User: What surface of the target does this antibody cover?

Expert: On BamE, an outer membrane protein assembly factor from Candidatus Pelagibacteraceae, the starting Fv covers two helical stretches, the neighbouring strands and the C-terminal tail. The surface mixes charged side chains with hydrophobic ones. All structures and outcomes here are computed, and none has been tested experimentally.

User: These are the starting sequences.

Target: MNIFKKLTILMLIFFTTQCAYVDKEISKSQEKEKSILEQYLGKKSSSLKDRLGEPTNIIFNSPYKIYVYKKSQLIITCERRFYINPKKDIVEKFDSQNCINK

Antibody: VH: EVQLVESGGGLVQPGGSLRLSCAASGFTSSNQISHWVRQAPGKGLEWVGALYNSGKTVYNSNLKSRFTISRDTSKNTVYLQMNSLRAEDTAVYYCARDDYEWDEFYTEYWGQGTLVTVSS VL: DIQMTQSPSSLSASVGDRVTITCRASESVLKFLSWYQQKPGKAPKLLIYNAKFLKSGVPSRFSGSGSGTDFTLTISSLQPEDFATYYCKQYYGDHSTFGQGTKVEIK

Numbering is sequential along each chain, with H: marking heavy-chain residues, L: light-chain residues and no prefix the target's. What does H:S54H do in CDR-H2?

Expert: It is predicted to impair binding severely. The serine rests against D50 and hydrogen-bonds to it, while the histidine variant has no reliable docked structure. The ring may be too bulky here. The starting design remains the running best.

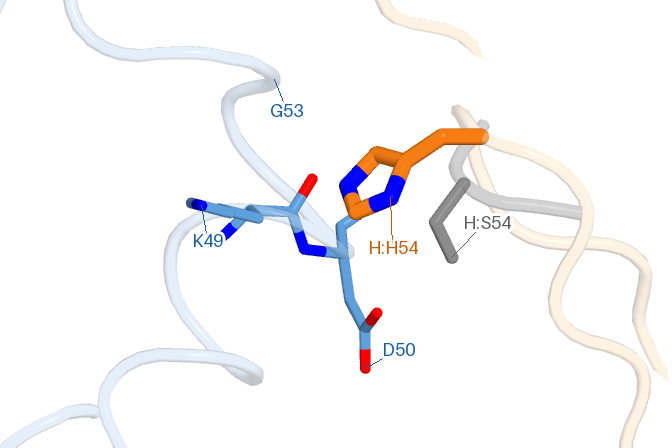
H:S54H beside K49, D50 and G53, with the old side chain gray, the new one orange and target residues blue. The close-ups each come from a single predicted structure, whose polar contacts are dashed; the text goes by what most predictions agree on, which may be fewer bonds.

User: What about its neighbour, with H:N53L?

Expert: This mutation is predicted to improve binding and joins the running best. Asparagine only grazes D50 and G53. Leucine settles against R51 and L52, and its backbone hydrogen-bonds to that of D50. A nonpolar side chain probably seats the loop better against this helix end.

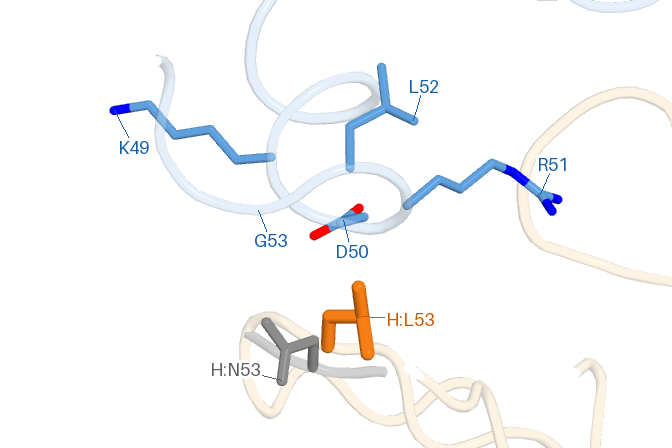
H:N53L with target residues K49 through G53.

User: How does H:F105L fare in CDR-H3?

Expert: Predicted binding is essentially unchanged, so phenylalanine stays. Leucine keeps the contact with I36, reaches L37 and makes a backbone hydrogen bond to N101. Either hydrophobic side chain seems able to cover this patch.

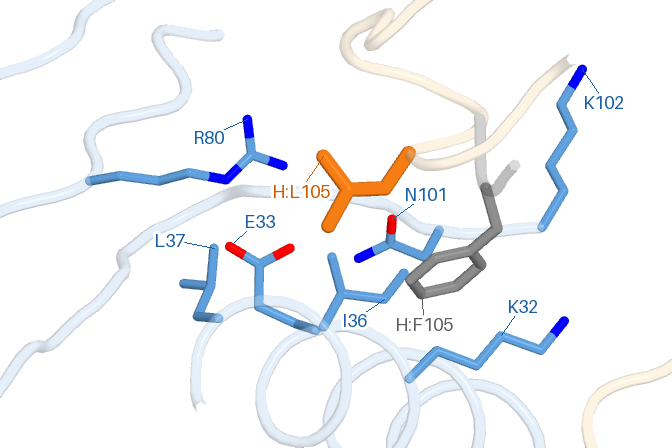
H:F105L near I36, L37, R80 and N101.

User: And L:F53K, in CDR-L2?

Expert: The mutation is predicted to impair binding sharply and is dropped. Phenylalanine lies against E31, K32 and S35, but with lysine no convincing complex emerges. Losing the flat ring and placing a positive charge near K32 could both contribute.

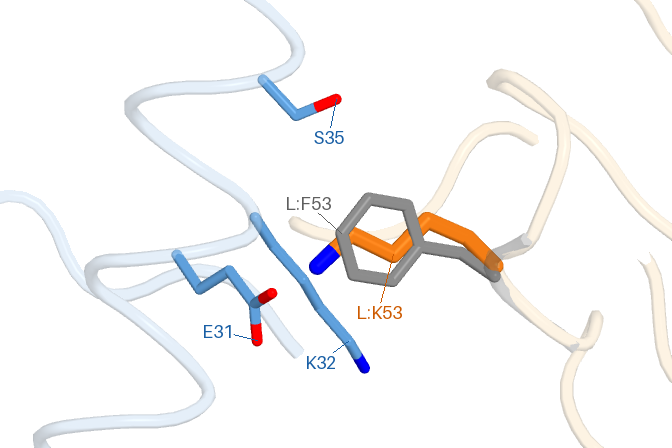
L:F53K, overlaid on the earlier design's pose, beside E31, K32 and S35.

User: What happens with H:Y106F in CDR-H3?

Expert: Predicted binding holds steady, and tyrosine is retained. Phenylalanine still touches I36 but lacks the hydroxyl that bonds to Q39. That bond looks dispensable, although a new one from the L:Y91 backbone to R51 may compensate.

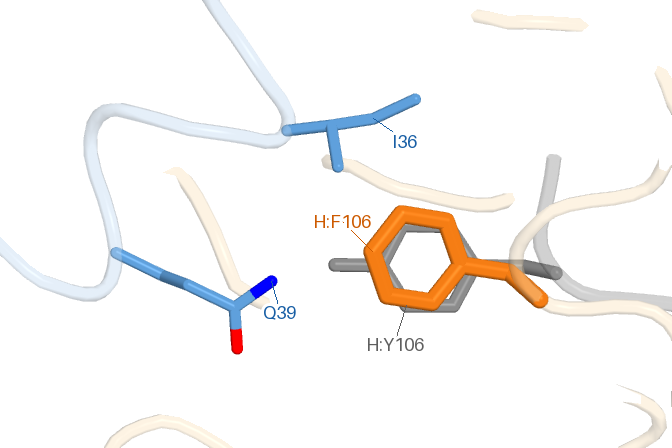
H:Y106F next to I36 and Q39.

User: What does L:F32N do in CDR-L1?

Expert: It is predicted to improve binding, and this variant becomes the running best. The ring sits against E38 and Q39, whereas asparagine merely brushes Q39 and K43. Elsewhere, H:W102 trades contacts with Y69 and R80 for Q73, and H:D103 meets K102. A small polar residue may suit this polar edge, but the contacts offer no clear explanation.

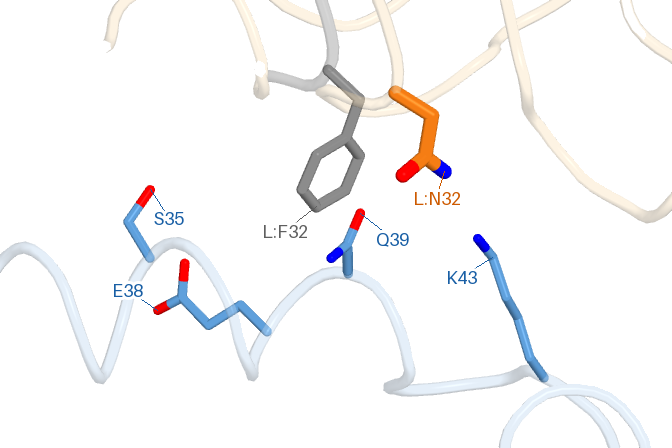
L:F32N with S35, E38, Q39 and K43.

User: Back in CDR-H3, what about H:F105Y?

Expert: There is no appreciable change in predicted binding, so it is not adopted. Tyrosine keeps I36 and R80, gives up L37, touches K32 and N101, and hydrogen-bonds to E33 and N101. New polar bonds may only repay the cost of taking a hydroxyl away from water.

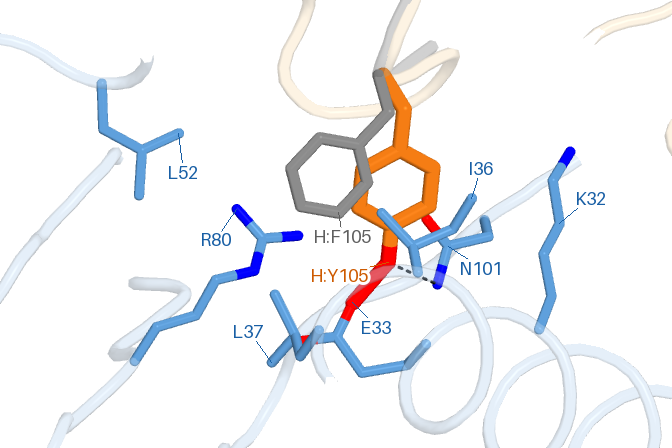
H:F105Y among K32, E33, I36, L37, R80 and N101.

User: How about H:W102F, in the same loop?

Expert: The variant is predicted to bind about as well, and tryptophan stays. Its indole lies on K71, Q73 and C78 and hydrogen-bonds to Q73, while phenylalanine just skims K71 and C78. The contacts do not explain why that loss costs so little.

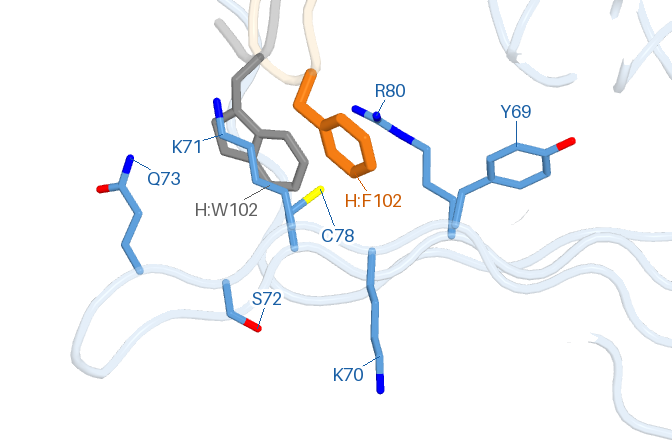
H:W102F beside K71, Q73, C78 and R80.

User: What is the effect of H:S54G?

Expert: Glycine is predicted to impair binding, so serine is kept. The hydrogen bond to D50 disappears and the position has no lasting target contact, though H:L53 now touches D50. Together with the histidine variant, this suggests a need for a small hydrogen-bond donor.

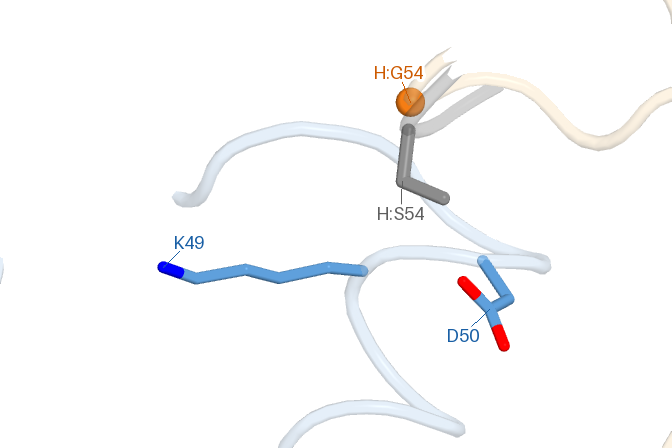
H:S54G near K49 and D50.

User: And H:E101D in CDR-H3?

Expert: It makes little difference to predicted binding and is left out. Both acids are only in marginal contact with K71, so shortening the side chain probably sacrifices little. Nearby, H:D103 replaces H:W102 as the hydrogen-bond partner of Q73.

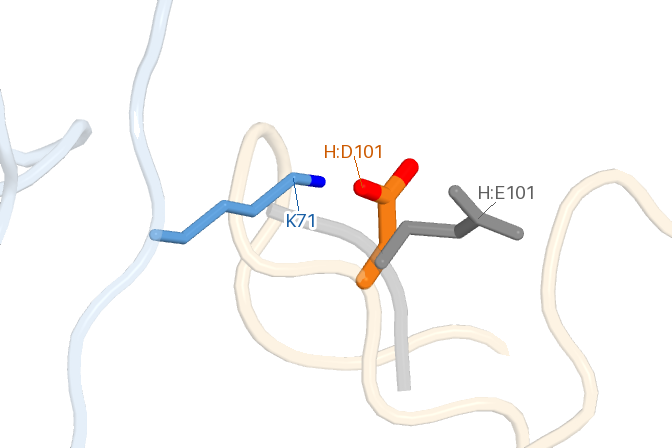
H:E101D facing K71.

User: What does H:Y52F do in CDR-H2?

Expert: Binding is predicted to stay level, and the running best is unchanged. Both rings rest on D50, which suggests that the ring supplies the contact and the hydroxyl adds little.

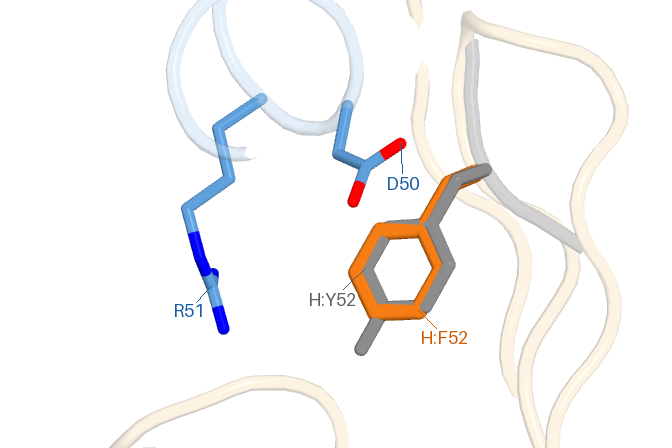
H:Y52F with D50 and R51.

User: How does L:F53N fare?

Expert: This one is predicted to impair binding and is not carried forward. Phenylalanine spans K32, S35 and I36 in the running best, while asparagine offers just a hydrogen bond to S35. Broad nonpolar coverage seems worth more, even though L:K31 gains a salt bridge to E38.

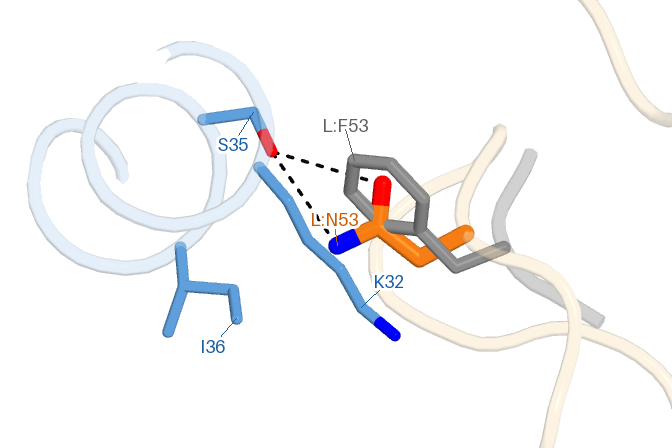
L:F53N beside K32, S35 and I36.

User: What about L:L30T in CDR-L1?

Expert: Threonine is predicted to improve binding and enters the running best. Leucine hardly reaches Q39 and K43, and threonine has no persistent target contact, while H:Y100 gains one with L52. The benefit may be indirect, perhaps through loop shape, but the contacts leave it unexplained.

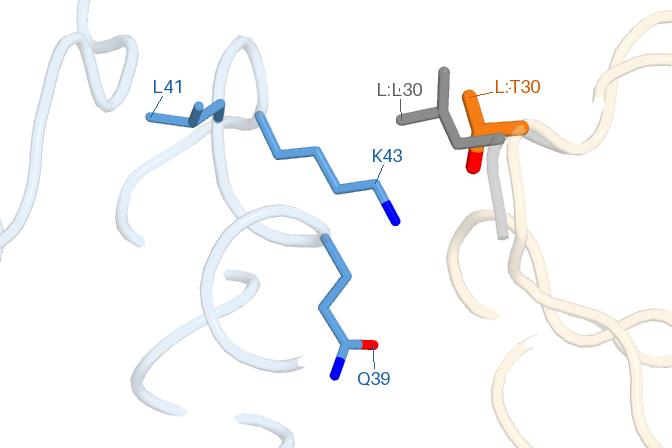
L:L30T near Q39, L41 and K43.

User: What happens with L:F53P?

Expert: Proline is predicted to impair binding, so phenylalanine remains. It only brushes K32 and S35 and misses I36, and L:Y49 loses its hydrogen bond to K32. Contacts gained elsewhere do not make up for this. Like lysine and asparagine, proline lacks the broad aromatic face this helix appears to prefer.

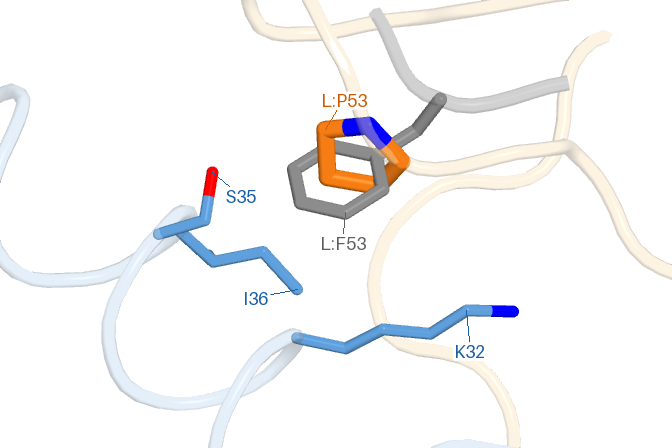
L:F53P with K32, S35 and I36.

User: And H:L53N, restoring the original residue?

Expert: The reversal is predicted to impair binding, and leucine is kept. Its contacts with L52 and G53 and the backbone bond to D50 all vanish. The hydrogen bond from H:S54 to D50 goes too, as does one from L:N50 to S35. This supports the idea that leucine holds CDR-H2 in place.

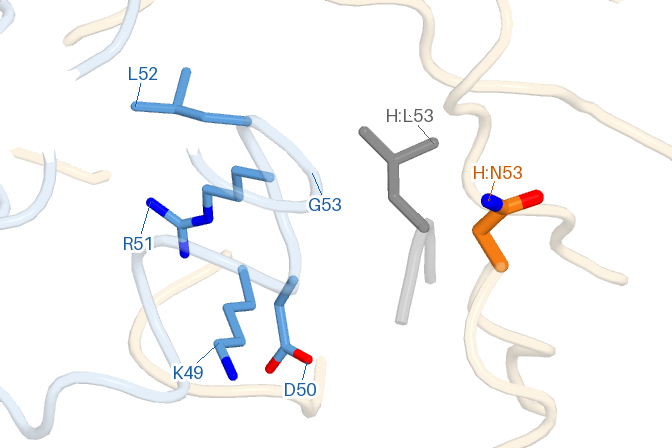
H:L53N with target residues K49 through G53.

User: Which design is best overall?

Expert: The one combining H:N53L, L:F32N and L:L30T. It is predicted to bind far better than the starting design, with a confidently modelled interface.

Final design: VH: EVQLVESGGGLVQPGGSLRLSCAASGFTSSNQISHWVRQAPGKGLEWVGALYLSGKTVYNSNLKSRFTISRDTSKNTVYLQMNSLRAEDTAVYYCARDDYEWDEFYTEYWGQGTLVTVSS VL: DIQMTQSPSSLSASVGDRVTITCRASESVTKNLSWYQQKPGKAPKLLIYNAKFLKSGVPSRFSGSGSGTDFTLTISSLQPEDFATYYCKQYYGDHSTFGQGTKVEIK

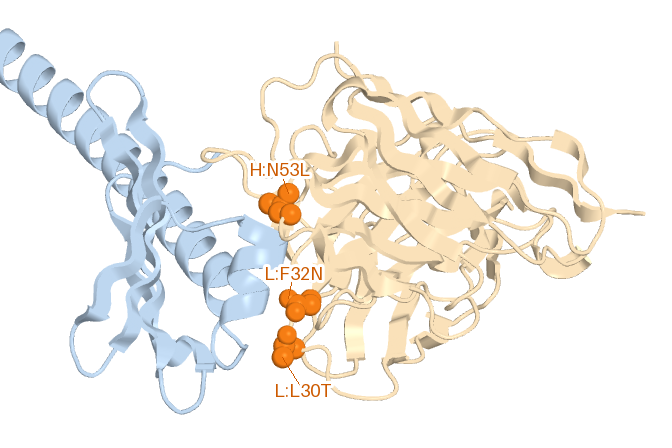
The whole final complex, with the target pale blue, the binder pale orange and side chains that differ from the start as orange spheres.

User: What does this target want from a binder?

Expert: Around D50 to G53, the predictions favor leucine at H:53 and a small hydrogen-bond donor, serine, at H:54. They are flanked by a ring at H:52 and by H:K56, whose salt bridge to D50 is not tested by mutation. Along K32, S35 and I36, they favor phenylalanine at L:53, with L:Y49 and L:N50 supplying hydrogen bonds.

CDR-H3 is more tolerant. H:105 covers I36 with phenylalanine, leucine or tyrosine, and H:102 accepts tryptophan or phenylalanine over the strands, while H:D103 pairs with K102. At the CDR-L1 edge, the smaller polar L:T30 and L:N32 are favored, for uncertain reasons.

The predictions argue against histidine or glycine at H:54, asparagine at H:53, and lysine, asparagine or proline at L:53. An extra hydrogen bond alone is no guarantee of better predicted binding.